Client: The target is GvpO, a gas vesicle synthesis protein from Coriobacteriales, or possibly one domain of it. The site is an exposed strand and the helix beside it.

Target sequence: MDISSAQAAAKRAVEILVELIPEAKYAALEGIELSEDGTSWRVVVGYVLGSDLPTTALAGLSASPRSLRTYKTLTLDGATLELKKMEPYHEPS

Starting minibinder: MPARRLILRFRAPGGTYAADVPPDKVEPFVRDLARRLRRARPGSDDAATLVTVLEIMTQFRLPERVSRRVRRALAEHAAAN

This is the structural model for those sequences.
């Protein structure tokens, strides 16, 4: 149960992010956690806005510097994988 | 290489799996996962957990050589079982 739920949650979060932010490039999983009560997935997705990339970076597959990637945390329902919330990700100190 | 730490926390057959991997340790982390999967008893909770972690790793944006290592580990396990 939890095995396929984690993989499905990760894939779904990236799909949702790209749907909501069509200009996102290089969208990728950055983290995945099940909530403490087990009812929600917290999925961190990173991406780069195409308008922020220099032309040479758009031609390659090189990772952008940290300052160019944007991160969102998507909270998905544990049962349906529907998006509950998308918010800016903040790394814990 | 990922720009930030890779954070994994979920329920797996052997209990809660947790990992917090600095970007510079992602390649050794993947190598260790692959080695442990090769050594795990077929059908064990350990094997199932390691397959799950490696499958989730395919969703991260990793350097190509690291991504190939993940895919190879999964393919070798599937072929052996």
């Amino acid at each position: 149960m939890d095995i396929s739920s984690a993989q499905a949650a990760a894939k779904r979060a990236v799909e949702i992010l790209v749907e909501l932010i069509p200009e996102a490039k290089y969208a990728a999983l950055e983290g995945i956690e099940l909530s403490e009560d087990g009812t929600s997935w917290r999925v961190v997705v990173g991406y780069v806005l195409g308008s922020d990339l220099p032309t040479t970076a758009l031609a390659g597959l090189s990772a952008s510097p940290r300052s160019l990637r944007t991160y969102k945390t998507l909270t998905l329902d544990g049962a349906t994988l529907e998006l509950k919330k998308m918010e800016p990700y903040h790394e814990p100190s | 290489m990922p720009a930030r730490r890779l954070i994994l926390r979920f329920r797996a057959p052997g209990g809660t799996y947790a990992a917090d991997v600095p970007p510079d340790k992602v390649e050794p982390f993947v190598r260790d996962l692959a080695r442990r999967l090769r050594r795990a008893r077929p059908g064990s909770d350990d094997a199932a957990t390691l397959v799950t972690v490696l499958e989730i790793m395919t969703q991260f944006r990793l350097p190509e050589r690291v991504s190939r290592r993940v895919r190879r580990a999964l393919a070798e396990h599937a072929a052996a079982n």

How do they fit together?

Consultant: The binder's first strand pairs with the target's backbone at Ile32 and Leu34, while its second helix lies against the target's helix around Ala10. The structures are computed, and every effect on binding is a judgment drawn from a prediction of the interface, with nothing measured.

Client: With the start as our working design, what about R9K/F60D? Binder Arg9 makes backbone hydrogen bonds to target Ile32 and Leu34 and touches Glu33, while binder Phe60, in a loop, covers target Leu29, Glu30 and Gly31.

Consultant: This candidate is disfavored by the calculation, and the start stays. No reliable bound arrangement emerges. Aspartate near target Glu30 could be repelled, but neither mutation can be blamed individually.

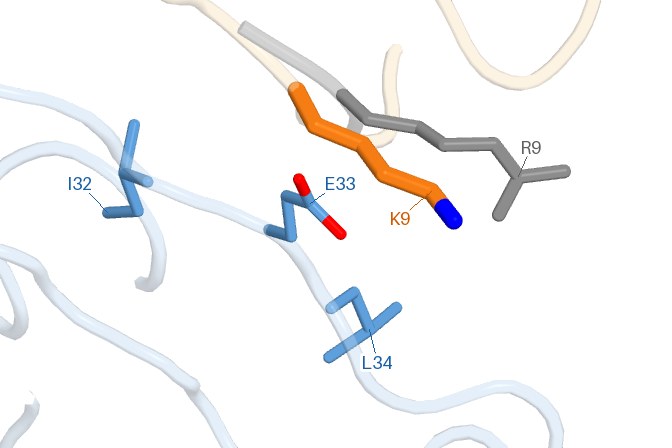
R9K is laid onto the earlier pose, with the old side chain gray, the new one orange, and target Ile32, Glu33 and Leu34 blue. Only one of the repeated predictions is pictured each time, with dashes for its possible hydrogen bonds; the text follows the consensus of the predictions, so the two can differ.

Client: And F10M? Phe10, on the binder's strand, rests against target Ala6 and Trp41.

Consultant: It is predicted to be tolerated, without a gain, so Phe10 stays. Methionine keeps only the Trp41 contact, and binder Gln59 trades its hydrogen bond to target Leu29 for one to the backbone of Gln7. Another hydrophobic side chain apparently serves here.

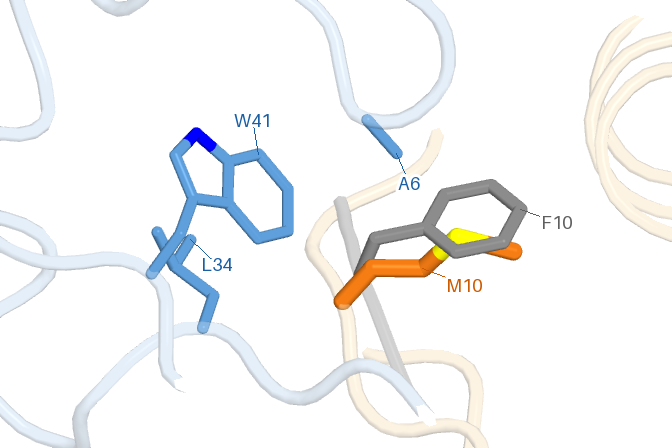
F10M is shown with target Ala6, Leu34 and Trp41.

Client: What does I7F do? Binder Ile7 pairs with the backbone of target Ile32 and leans on Glu33.

Consultant: The calculation favors it, and it enters the working design. Phenylalanine keeps the backbone bond and spreads over target Gly31, Ile32, Glu33 and Val44, while binder Leu8 gains contact with Ile32. Glycine has no side chain, so the ring probably fills the space left open above Gly31.

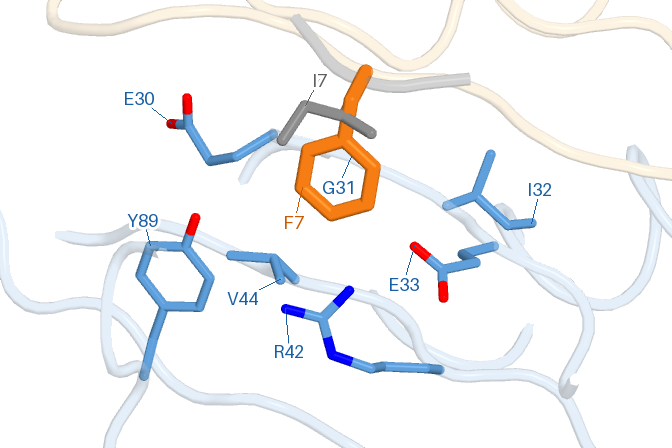
I7F appears beside target Gly31, Ile32, Glu33 and Val44.

Client: How about F60M, replacing the binder ring that covers target Leu29 through Gly31?

Consultant: The prediction is essentially unchanged, and Phe60 is retained. Methionine reaches only Leu29. Elsewhere the binder gains hydrogen bonds to target Gln7 and packing against Glu30, but loses packing against Ile3 and Ile32. These shifts may offset one another.

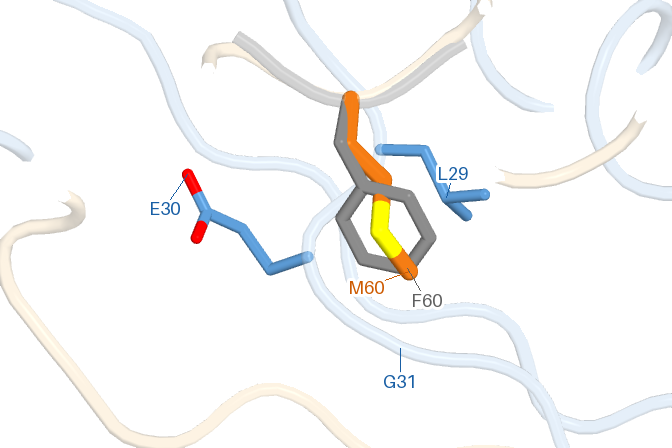
F60M is drawn with target Leu29, Glu30 and Gly31.

Client: Consider A3F/A48M. Ala3, in the binder's opening loop, touches target Arg66 and bonds to it through the backbone. Ala48, in the binder's second helix, grazes target Ile3.

Consultant: The pair is predicted to be damaging and is dropped. Phe3 hardly reaches Arg66, Met48 finds no lasting partner, and binder Pro13 and Thr52 lose target Ile3. Added bulk may shift the binder, though either mutation could be responsible.

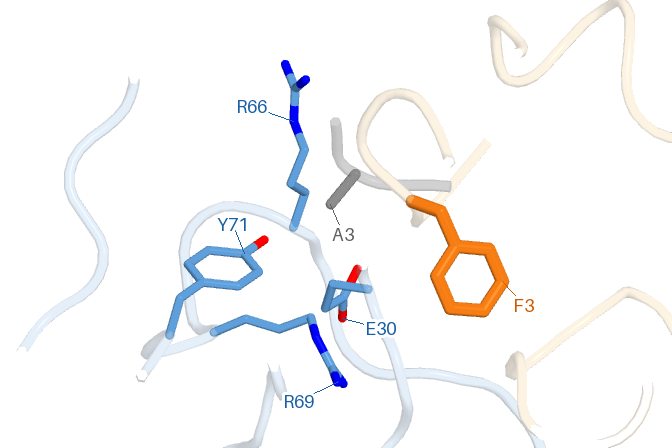
A3F is shown near target Glu30, Arg66, Arg69 and Tyr71.

Client: What about R11Y? Arg11, on the binder's strand, lies against target Leu34.

Consultant: The calculation disfavors it, so Arg11 stays. Tyrosine still meets Leu34, but binder Leu8 loses target Ile32, and binder Arg9 loses a salt bridge to target Glu33. The substitution may disturb how the rest of the strand sits.

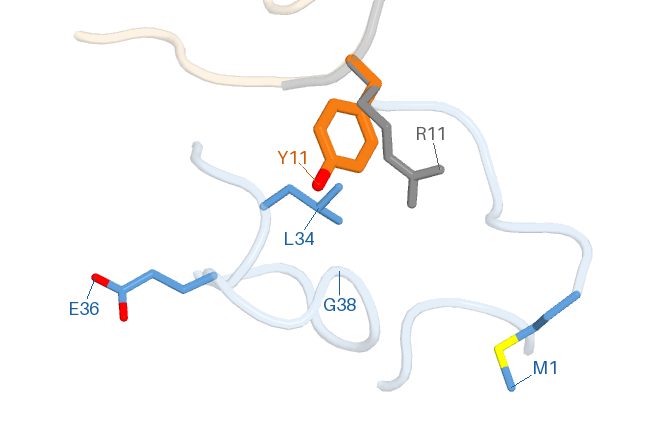
R11Y appears with target Leu34, Glu36 and Gly38.

Client: And I56W? Ile56, in the binder's second helix, contacts target Ala6 and Gln7.

Consultant: That is predicted to be severely damaging and is set aside. The binder can no longer be placed with confidence. Tryptophan is probably too large for the space where the two helices meet.

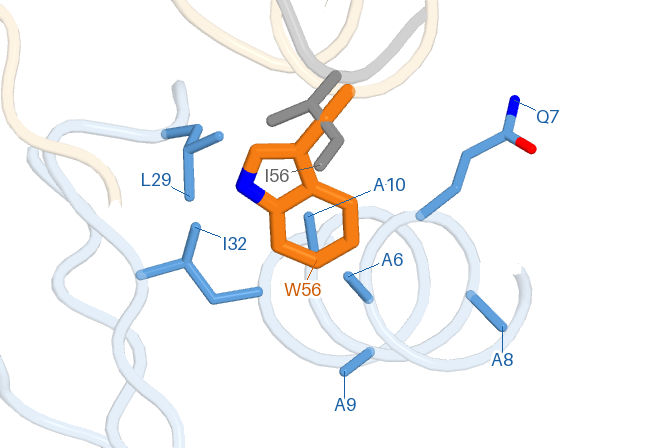
I56W is laid onto the earlier pose among target Ala6, Gln7, Ala10 and Leu29.

Client: How does L6D fare? Leu6, on the binder's strand, only brushes target Glu30.

Consultant: It is strongly disfavored, and Leu6 remains. There is no dependable complex to inspect. Aspartate suits strands poorly and would bring a negative charge near Glu30, and either effect could matter.

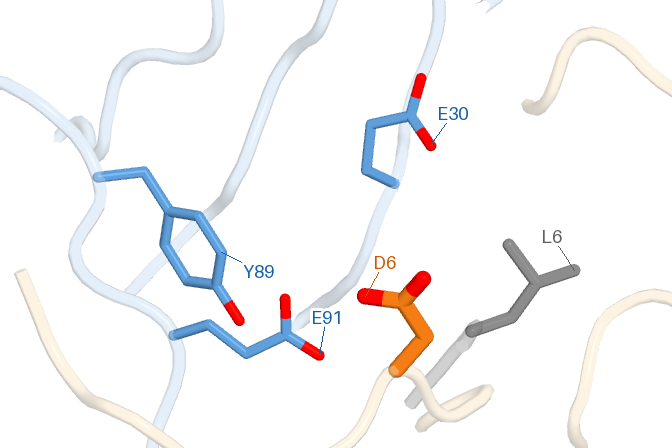
L6D is overlaid on the earlier pose near target Glu30, Tyr89 and Glu91.

Client: What about L8Y/R9N? Binder Leu8 touches target Ile32. Binder Arg9 bonds to the backbone of target Ile32 and Leu34 and forms salt bridges with Glu33 and Glu36.

Consultant: This candidate is heavily disfavored by the calculation and goes no further. Its placement is uncertain. Tyrosine may crowd the paired strands, and asparagine cannot form salt bridges, but their effects cannot be separated.

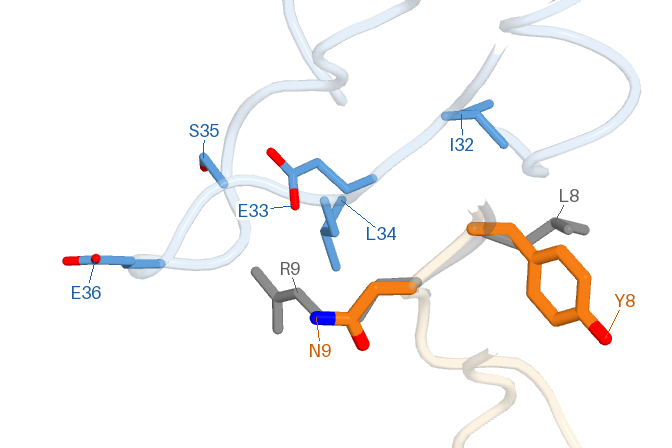
L8Y/R9N is shown with the target stretch from Ile32 to Glu36.

Client: And F60L? Binder Phe60 still spans target Leu29, Glu30 and Gly31.

Consultant: Leucine is predicted to be damaging, so phenylalanine stays. Leu60 touches only Leu29, and binder Leu8 loses target Ile32. The tolerated methionine has those same losses, so they don't explain the difference. Perhaps a branched side chain adapts less easily to this surface.

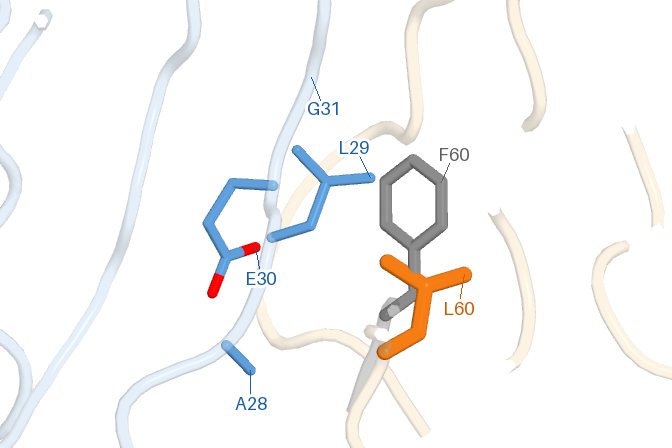
F60L is drawn beside target Ala28, Leu29, Glu30 and Gly31.

Client: What happens with R11L, where the binder's arginine rests on target Leu34?

Consultant: It is disfavored and left out. Leucine keeps that contact, while binder Pro13 and Thr52 lose target Ile3. Since tyrosine also falls short, touching Leu34 seems insufficient, and arginine's charge may suit this acidic stretch of the target.

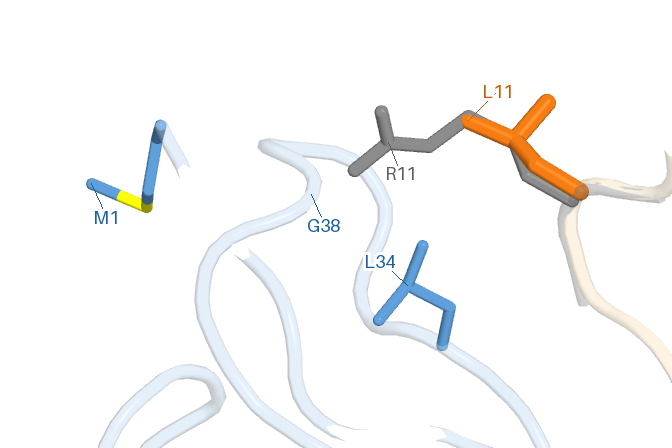
R11L appears with target Met1, Leu34 and Gly38.

Client: How about P23R? Pro23 sits in a binder loop with no consistent target contact.

Consultant: This mutation is predicted to be advantageous and joins I7F in the working design. Arg23 forms a salt bridge with target Glu30. Binder Gln59 gains a hydrogen bond to the backbone of target Lys11, though binder Arg4 loses its salt bridge to target Glu91. The new charge pair plausibly outweighs the lost one.

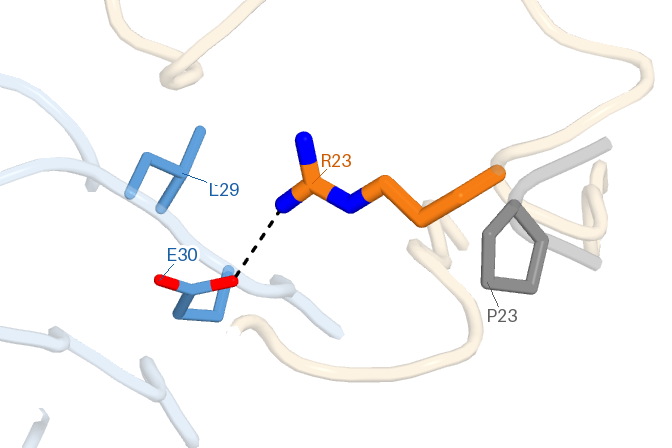
P23R is shown with target Leu29 and Glu30.

Client: And A12G? Ala12, in the loop after the binder's strand, just skims target Ile3.

Consultant: The calculation strongly disfavors it, and alanine is kept. Glycine skims Ile3 too, and binder Gln59 loses its bond to target Lys11, which hardly explains so large an effect. Glycine may make the loop too flexible.

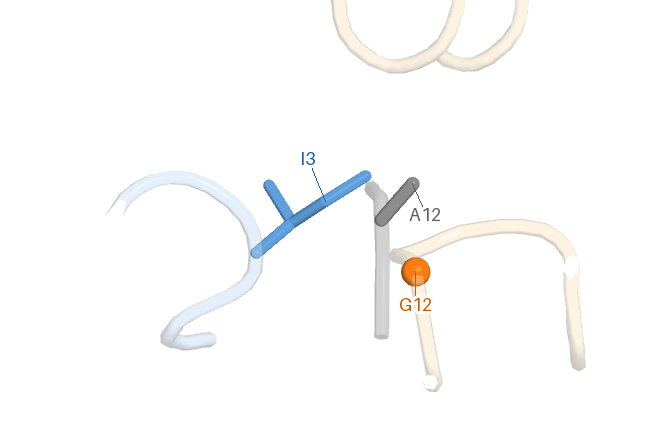
A12G is drawn next to target Ile3.

Client: What does Q59L do? Gln59, in the binder's second helix, contacts target Ala10, Lys11 and Leu29, and hydrogen bonds to the backbones of the latter two.

Consultant: It is favored by the calculation and carried forward. Leucine touches the same residues and keeps the backbone bond to Leu29, giving up the bond to Lys11. A nonpolar side chain likely better matches a patch made of alanine, leucine and the hydrocarbon stem of lysine.

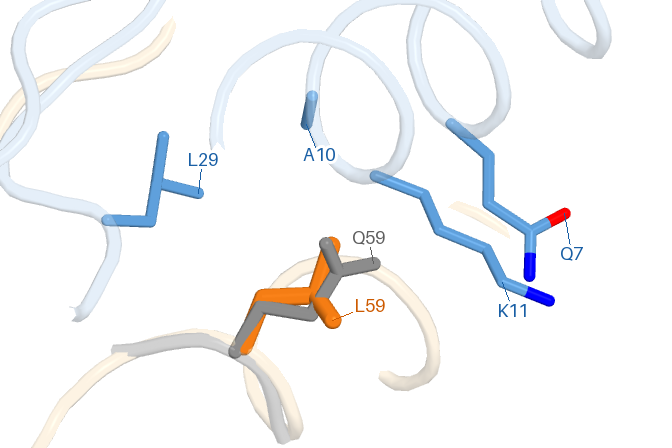
Q59L appears among target Gln7, Ala10, Lys11 and Leu29.

Client: Consider L6I/L8I. In the working design, these strand leucines make only glancing contact, Leu6 with target Glu30 and Leu8 with target Ile32.

Consultant: Together they are predicted to be advantageous, and both are adopted. Ile8 settles against Ile32 while Ile6 stays marginal, and binder Phe10 and Thr52 lose target Ile3. Isoleucine's preference for strands may help alongside the closer packing, but the credit belongs to the pair.

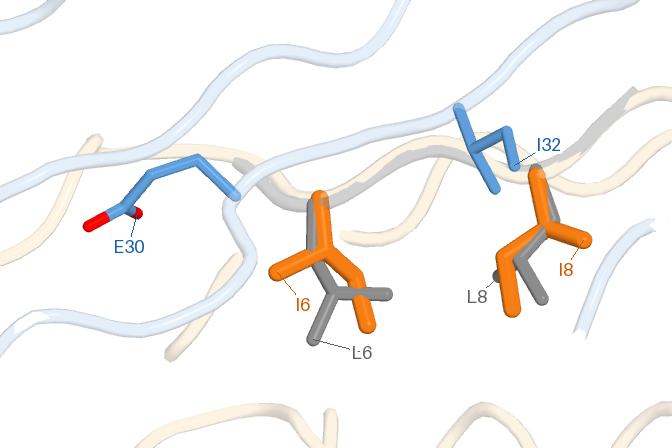
L6I/L8I is shown with target Glu30 and Ile32.

Client: What about F10E, at the binder ring that meets target Ala6 and Trp41?

Consultant: The predicted damage is large, so Phe10 stays. Glutamate still reaches both residues, but binder Glu55 loses target Gln7 and binder Leu59 loses target Ala10. With methionine tolerated here, the likely cost is putting a charge in a hydrophobic patch.

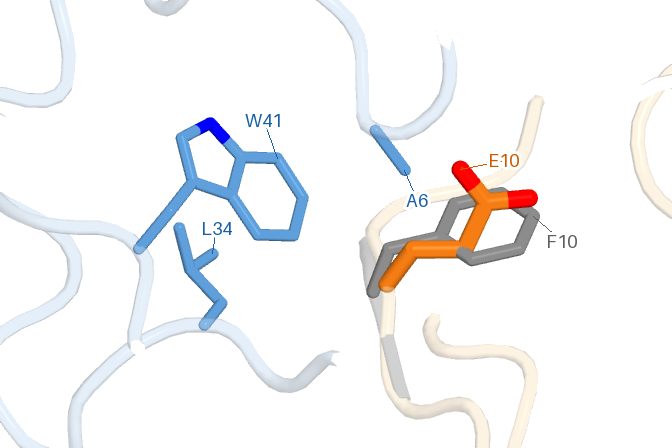
F10E is drawn with target Ala6, Leu34 and Trp41.

Client: And R61D? Arg61, in a binder loop, touches target Tyr26 and sits near the similarly charged target Arg69.

Consultant: The calculation is indifferent, and the working design keeps Arg61. Aspartate forms salt bridges with target Arg66 and Arg69, while binder Phe7 and Arg23 pick up target Arg42 and Arg66, respectively. Losing the Tyr26 contact may cancel the benefit, and salt bridges exposed to water often contribute little.

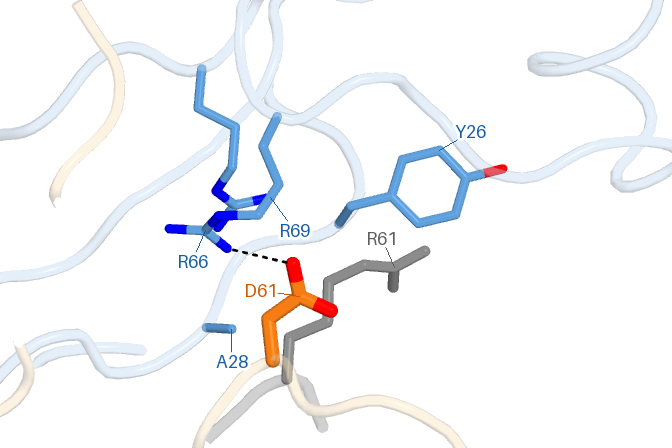
R61D appears near target Tyr26, Arg66 and Arg69.

Client: How does I6V fare? Binder Ile6 scarcely contacts target Glu30.

Consultant: It is strongly disfavored, and isoleucine stays. Valine makes the same faint contact, and binder Ala3 loses a backbone hydrogen bond to target Tyr71. The contacts don't account for the size of the effect. The larger side chain may support the binder's own packing.

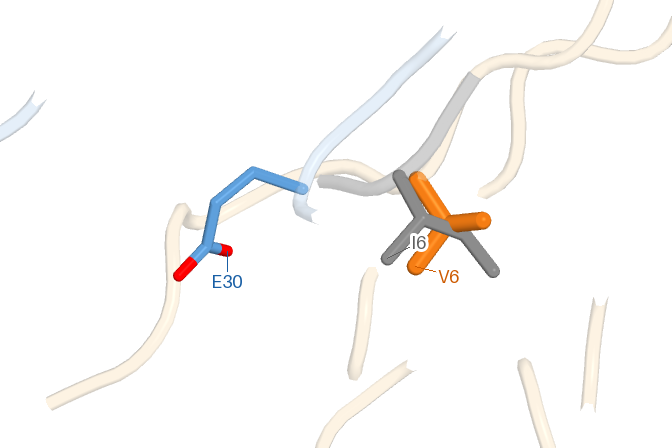
I6V is shown beside target Glu30.

Client: Which candidate is best overall?

Consultant: The one carrying L6I/I7F/I8 with P23R and Q59L, written in full as L6I/I7F/L8I/P23R/Q59L. The calculation favors it greatly over the start, and its interface is predicted with confidence.

Final sequence: MPARRIFIRFRAPGGTYAADVPRDKVEPFVRDLARRLRRARPGSDDAATLVTVLEIMTLFRLPERVSRRVRRALAEHAAAN

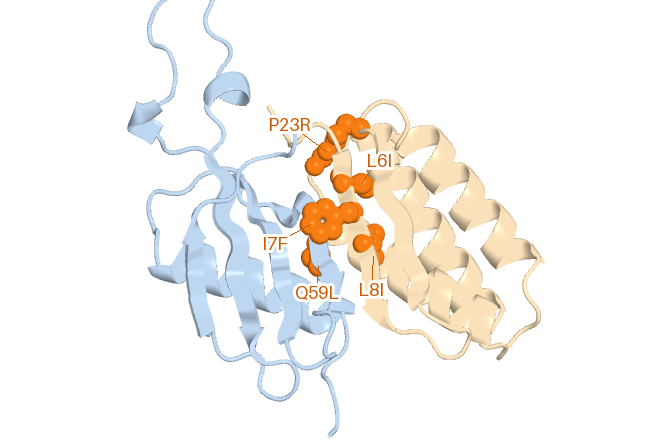
The final complex has the target in pale blue and the binder in pale orange, with side chains that differ from the start as orange spheres.

Client: So what does this target want from a binder?

Consultant: The predictions favor a strand whose positions 7 and 9 pair with the backbone of target Ile32 and Leu34. Along it, they favor an aromatic ring at 7 over target Gly31 and Val44, isoleucines together at 6 and 8, and phenylalanine or methionine at 10 against target Trp41. Arginine is preferred at 11, and arginine at 9 bridges to target Glu33, although that position is never varied alone.

Beyond the strand, they favor arginine at binder position 23 facing target Glu30, isoleucine at 56 and leucine at 59 against the target's helix, and phenylalanine or methionine at 60 on target Leu29.

They argue against acidic side chains at binder positions 6 and 10, tryptophan at 56, leucine at 60, and tyrosine or leucine at 11. They also disfavor trimming position 6 to valine or position 12 to glycine, even though both hardly touch the target.